# Designing a minibinder for a Tlde1 domain

Let's begin with an arginine. It sits in a loop of our target, where it offers a binder a positive charge, hydrogen bond donors and a long side chain to lean against. The target is a Tlde1 domain-containing protein from Didymodactylos carnosus, and we may be looking at just one domain of it.

Here is the target: MTYNADRYTDIGMEYNQPVDIAGTLCKSNCLTMGETQSTGASGSYTYSQSKKTFCNDNTRECKPAYSGYKGETDQTKRGLGPIPKGSYTIENSCKNDRERCNLKPDTTNNMYGRDRFQIHGDNGKNDQSASQGCIIVDKNGRRELNKGDRVYVTD

And here is our starting minibinder, 86 residues long: NIRYDEDDSPELVKLRDKMQDLMLEMYDAFDELEKKGYDSPESKALRKLIKKKYRKFLPIAKKAPEEHREDIREEYEDVLDNILNR

That arginine is the target's R78, and its company in this loop-rich site includes R98, R100 and R116. The binder meets them with its N-terminal loop and helices 1 and 3. Every structure and outcome here comes from a computer's prediction, with no experiment behind it. Each step edits the binder's best design so far and is compared with it.

## The helices and the N-terminal loop

Our first step, Q20Y/E75W, is predicted to diminish binding sharply. In helix 1, Q20 rests against the target's Y69 and hydrogen bonds to the backbone of S129. In helix 3, E75 forms a salt bridge with the target's R100. With aromatic rings in both places, the model cannot place the binder reliably. Added bulk or lost polar contacts could be responsible, and we cannot separate the edits.

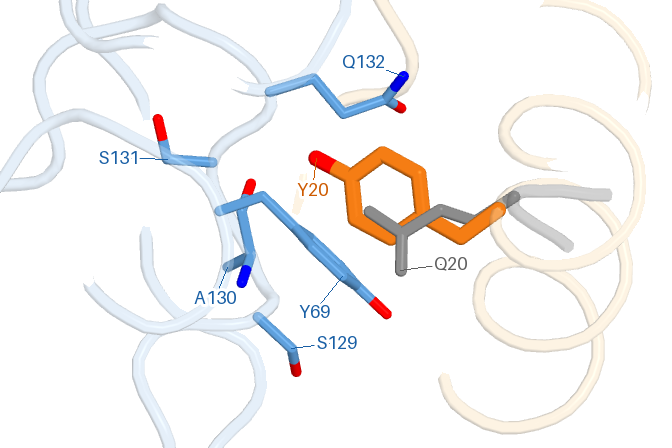
Q20Y laid onto the earlier pose near the target's Y69, S129 and Q132, with the old side chain gray, the new one orange and target residues blue. Each close-up shows one of several predicted models, with close polar atoms joined by dashes; the discussion ignores those that don't recur across predictions.

With D5Y, the binder is far less likely to bind, by the model. D5, in the N-terminal loop, sits near the target's E99, so removing its charge might have relieved a repulsion. Yet no dependable pose emerges. Perhaps a small acid suits the wider, arginine-rich neighborhood better than a large ring does.

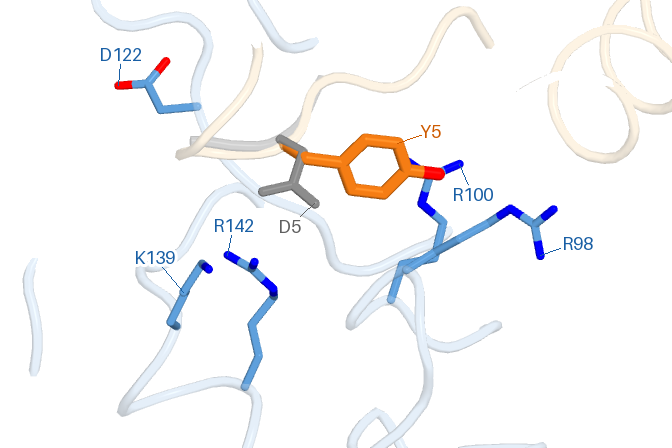
D5Y laid onto the earlier pose, with the target's R98, R100 and K139.

Next comes N1E/F30S, and predicted binding is improved. At the tip of the binder, N1 simply lies against the target's Q132. E1 hydrogen bonds to the target's H120 and to the backbone from Q132 through C134. In helix 1, F30 leans on the target's R78, whereas S30 hydrogen bonds to it. The pose shifts, and R78 loses the binder's E34 but gains N82 as a partner. Either edit could be helping, and we carry both forward.

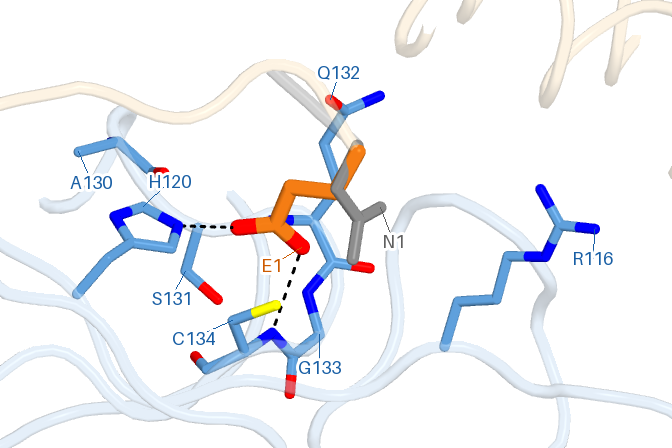
N1E beside the target's H120, Q132, G133 and C134.

E1I/D71E is expected to reduce affinity. An isoleucine side chain cannot make hydrogen bonds, and I1 leaves the target's H120 and the Q132 loop to lie against R116. In helix 3, E71 keeps the aspartate's salt bridge to the target's R98 and also reaches R100. The tip looks the likelier source of the loss, though the edits come together.

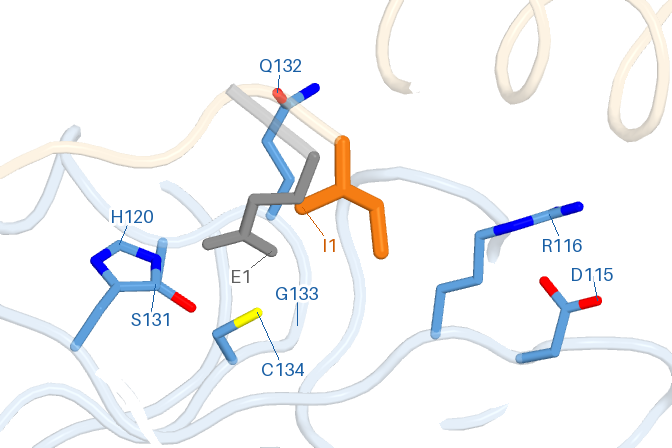
E1I among the target's R116, H120, Q132 and C134.

## Around the target's R78

The N82H variant is predicted to bind more weakly. N82, in helix 3, hydrogen bonds to the target's R78 and D115, while histidine only rests against R78. The binder shifts, its I2 loses a backbone hydrogen bond to the target's Q132, and its R86 slips off R78. A compact amide, both donor and acceptor, seems to fit between these opposite charges better than a ring.

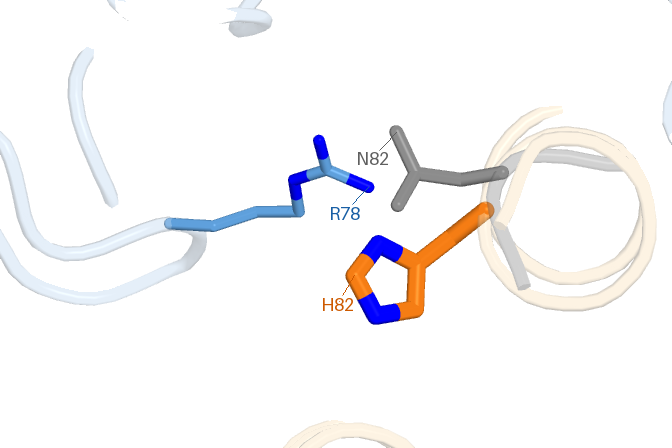
N82H by the target's R78, with the old binder laid onto the new pose.

R86E leaves predicted binding essentially unchanged. The binder's last residue, R86, lies against the target's R78, positive beside positive. You might expect a glutamate to form a salt bridge, but E86 finds no lasting partner. The binder's D31 and N82 also let go of R78, and its D81 leaves the target's R116. Relief from repulsion may offset those losses. We keep R86.

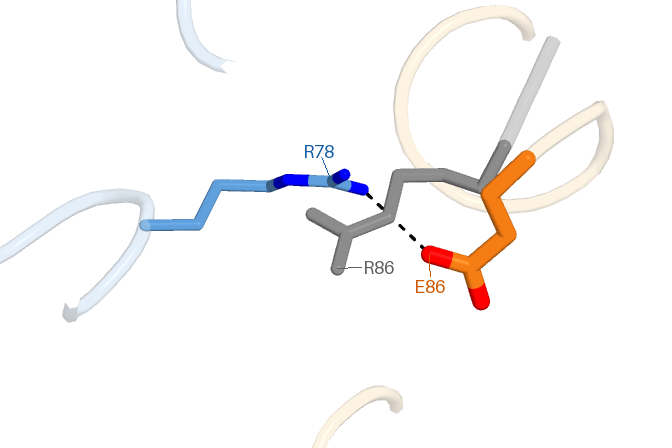
R86E near the target's R78.

## The N-terminal loop and helix 1

Another charge reversal, E6K, is expected to reduce affinity severely. The binder's E6 nestles against the target's G121 and K139 and forms a salt bridge with R142. With lysine, the model finds no convincing arrangement of the complex. The likely reason is that we have broken that bridge and put a positive charge beside a basic patch of helix.

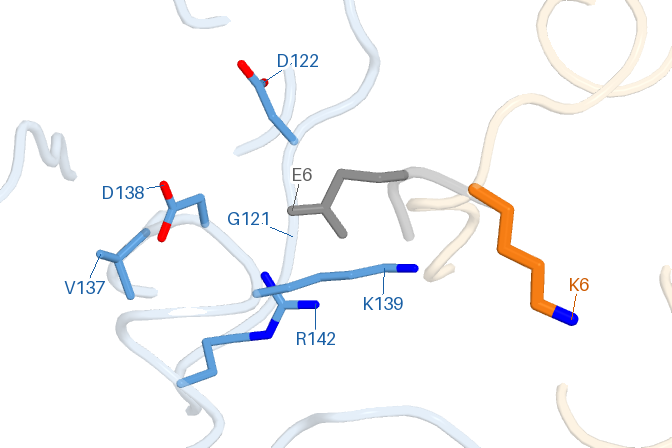
E6K laid onto the earlier pose, facing the target's G121, K139 and R142.

For Y27Q, predicted binding is reduced. The helix 1 tyrosine lies across the target's R78 and G79, while glutamine touches only G79. The binder also loses hydrogen bonds from S30 to R78 and from I2 to the target's Q132. A broad ring probably covers an arginine and the exposed backbone of a glycine better than a slim, flexible side chain can.

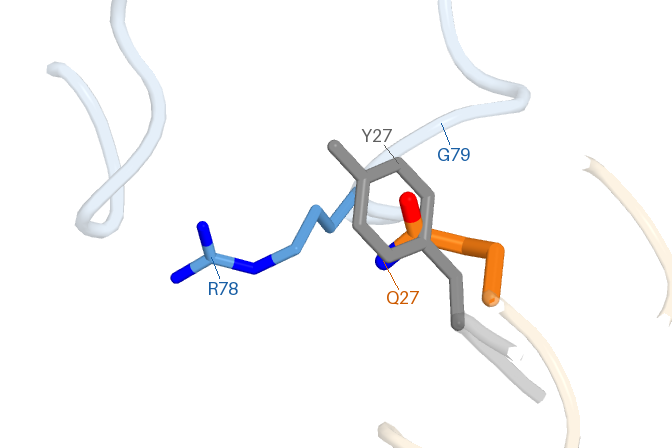
Y27Q against the target's R78 and G79.

Back at the tip, E1R makes the design less likely to bind, by the model. R1 gives up the glutamate's hydrogen bonds to the target's H120 and the Q132 loop. It reaches the backbone of the target's D115 instead, but lands near the positive R114. The pose moves, and the binder's N82 releases the target's R78. Both length and charge may count against arginine here.

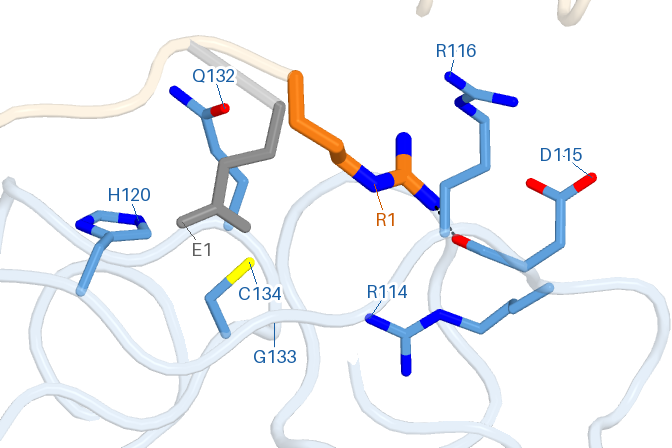
E1R among the target's R114, D115, H120 and C134.

## Along helices 3 and 1

D71Y is predicted to diminish binding greatly. D71 forms a salt bridge with the target's R98, whereas tyrosine abandons R98 and merely grazes R100. Farther away, the binder's D31, D81 and N82 lose the same contacts they lost with R86E. Since that step cost little, the damage probably comes from position 71 itself, where a large neutral ring replaces a paired charge.

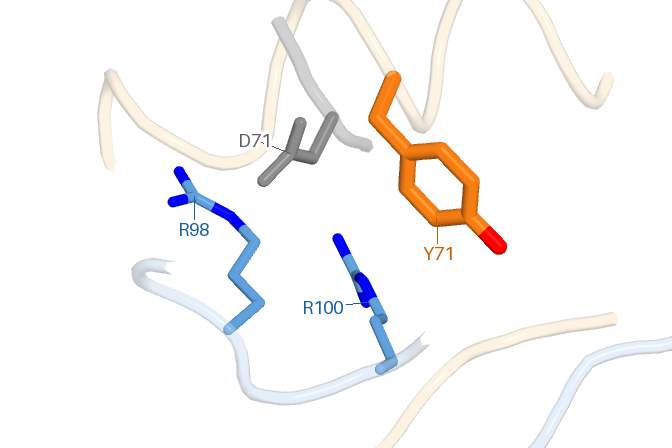
D71Y near the target's R98 and R100.

One helical turn away, H68Y makes little difference to predicted binding. Histidine only brushes the target's R98, and tyrosine settles against it. But the pose shifts, parting the binder's E75 from the target's R100, its R3 from H120 and its N82 from R78. The local gain seems to be paid for elsewhere, and H68 stays.

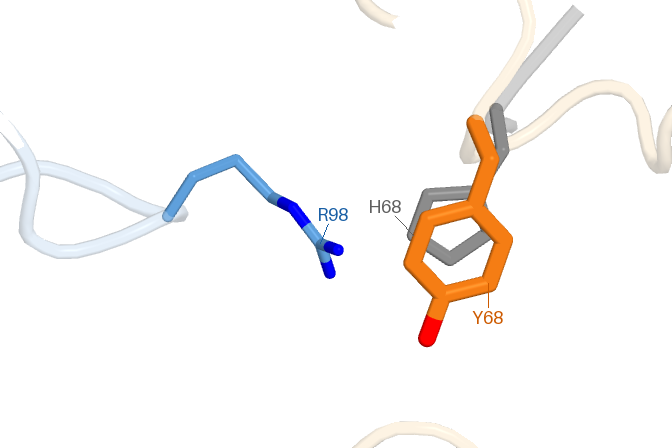
H68Y beside the target's R98.

With M23Y, expected affinity stays about level. In helix 1, M23 touches the target's Q132. Tyrosine keeps that contact and adds a hydrogen bond to the backbone of the target's G79. As the binder resettles, its Q20 and Y27 gain hydrogen bonds, but S30 and D31 lose the target's R78, and I2 loses its bond to Q132. This looks like an even trade, so we keep methionine.

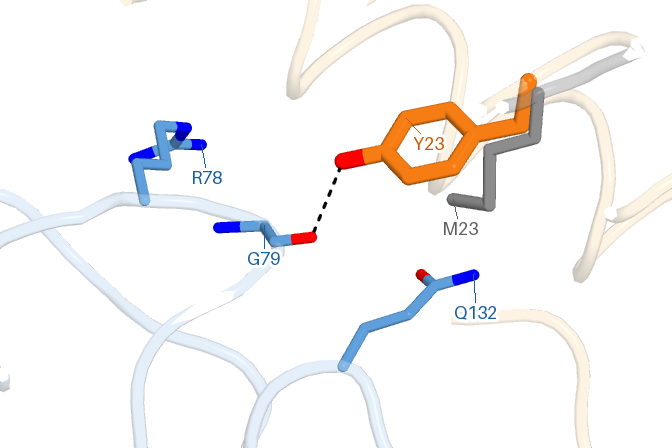
M23Y with the target's R78, G79 and Q132, the old binder laid onto the new pose.

Now D78Q, in the binder's helix 3: predicted binding hardly moves. Glutamine gives up the aspartate's salt bridge to the target's R116 but still lies against it. The binder's N82 switches its hydrogen bond from the target's R78 to R116, which may compensate. This particular charge appears dispensable, though the edit is not carried forward.

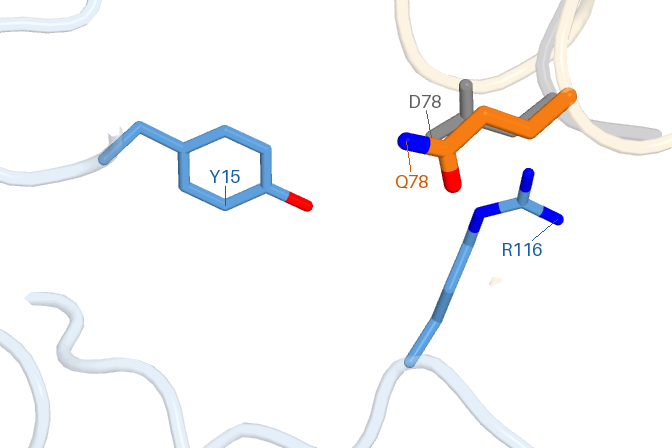
D78Q near the target's Y15 and R116, with the old binder laid onto the new pose.

## The N-terminal loop and the helices beside it

E1Q is predicted to boost binding. Glutamine has the reach of glutamate, but its neutral amide can donate hydrogen bonds as well as accept them. Q1 drops the bond to the target's H120 and engages the backbone of D115 and C134. In the shifted pose, the binder's R3 bonds to the backbone of the target's R116, D5 forms a salt bridge with R100, and M23 reaches G79.

Of the residues tried at the tip, a medium-length, neutral, polar one seems best matched to this exposed backbone. This variant becomes the best design so far.

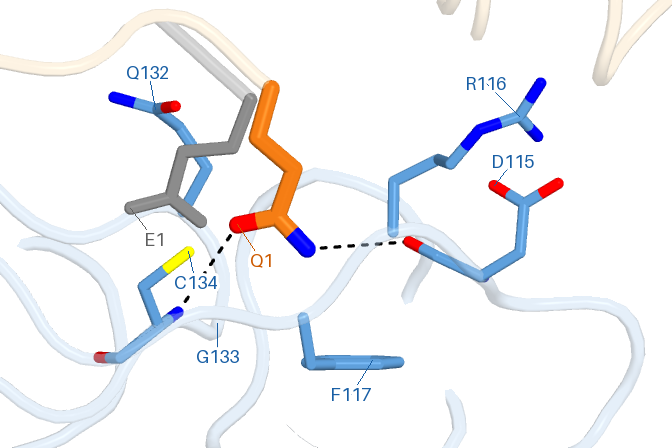
E1Q with the target's D115, R116 and C134, the old binder laid onto the new pose.

The Y4F/D17S variant is predicted to bind much more weakly. F4 keeps the tyrosine's backbone hydrogen bond to the target's H120 and its contact with N123 and A130. In helix 1, S17 turns a salt bridge with the target's K125 into a hydrogen bond. The pose moves, bringing the binder's E6 near the target's E99 and its R16 near R98, both like-charge encounters. The local changes look too mild to explain so large a drop.

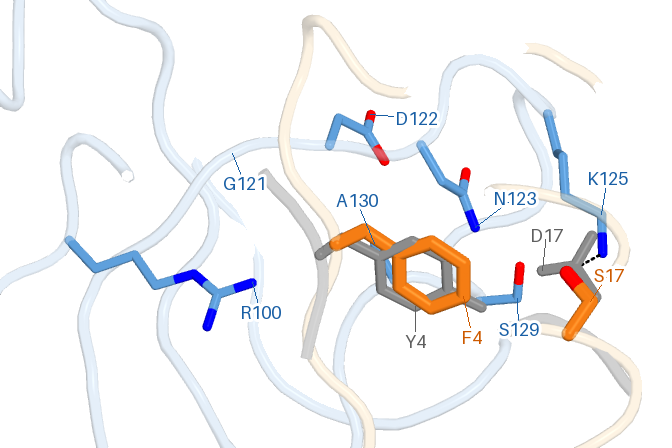
Y4F/D17S with the target's N123, K125 and A130, the old binder laid onto the new pose.

Y4F/D28L, too, greatly reduces predicted binding. F4 still touches the target's N123 and A130, but now loses the backbone bond to H120. D28 has no regular partner, while L28 meets the target's L80. As the pose shifts, the binder's Q1 loses its bond to the target's D115, and D5 leaves R100. Y4F is common to both steps, so the tyrosine hydroxyl may matter, but we never see that edit alone.

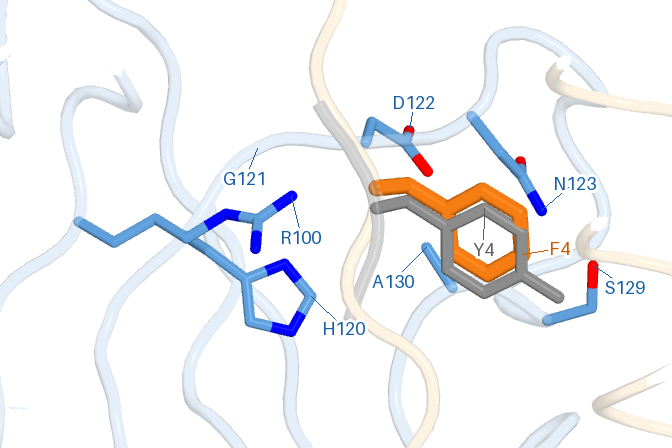
Y4F near the target's H120, N123 and A130.

## Helix 3 and its surroundings

E74Q is expected to enhance affinity. Neither glutamate nor glutamine at this helix 3 position makes a lasting contact with the target. Elsewhere, the binder's D5 gains a salt bridge to the target's R98, its Y54 and L80 settle against the target's Y8, and its Q20 leaves Y69. The effect is presumably indirect, and the contacts do not tell us how it arises. We keep the edit.

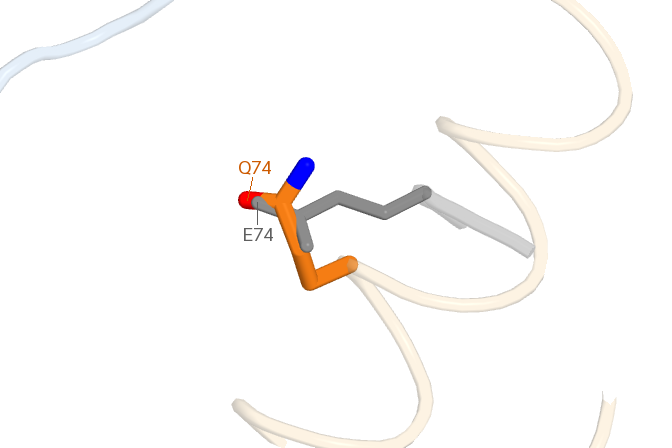
E74Q, with no target residue close enough to be drawn.

With D31E/N82H, binding is far less likely, by the model. In helix 1, D31 forms a salt bridge with the target's R78, and the longer E31 loses it. H82 this time keeps hydrogen bonds to the target's R78 and D115, but misses the backbone of G113, which asparagine reaches. The pose shifts, and the binder's D5 loses the target's R100. Histidine was unfavorable alone in an earlier design, but here we cannot divide the cost between the edits.

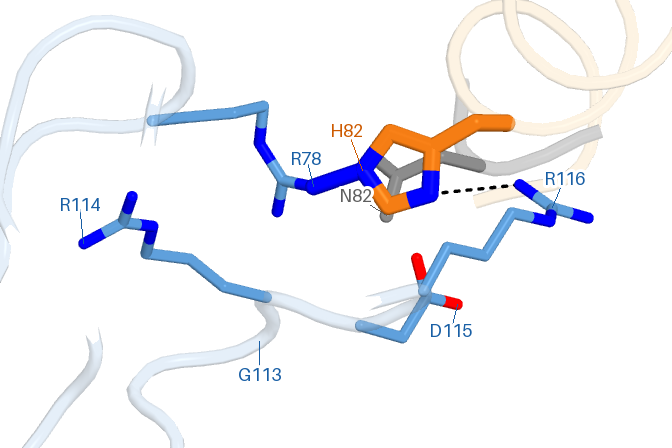
N82H among the target's R78, G113 and D115.

## What the target wants

The overall best design comes from the E74Q step and differs from the start by N1Q/F30S/E74Q. It is predicted to bind far more tightly than the start, and its interface is modelled with confidence.

Here is its sequence: QIRYDEDDSPELVKLRDKMQDLMLEMYDASDELEKKGYDSPESKALRKLIKKKYRKFLPIAKKAPEEHREDIRQEYEDVLDNILNR

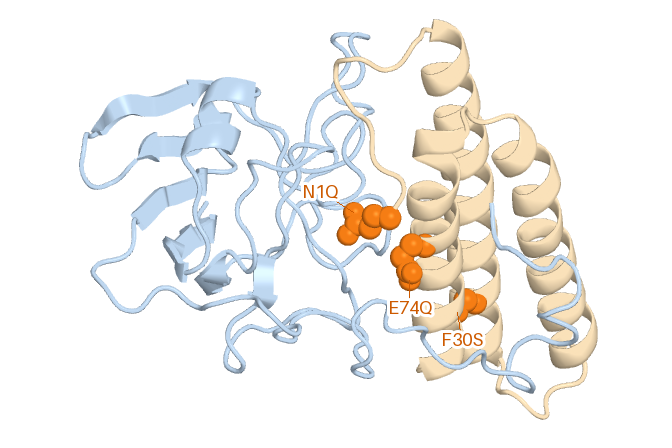
The final complex, with the target pale blue, the binder pale orange and the side chains that differ from the start as orange spheres.

The predictions favor an N-terminal loop that hydrogen bonds to the target's backbone. At binder position 1 they prefer glutamine, which reaches the target's D115, G133 and C134. Tyrosine is the safer choice at position 4, although its hydroxyl is never tested in isolation.

They favor acids at particular basic patches: the binder's D5 by the target's R98 and R100, E6 by R142, and D71 by R98. Negative charge is not wanted everywhere, since neutral glutamine does better at binder positions 1 and 74 and about as well at 78.

Around the target's R78, the favored arrangement is an aromatic ring at binder position 27 and a compact amide at 82. S30 and D31 complete it, though they are only ever edited alongside other positions.

The predictions argue against positive charges at binder positions 1 and 6, against large rings at 5 and 71, and against putting rings at 20 and 75 together. Extra contact from tyrosine at 23 or 68 brings no clear predicted gain. What they favor on this target is polar side chains of the right reach, which make their own contacts while leaving the rest of the interface in place.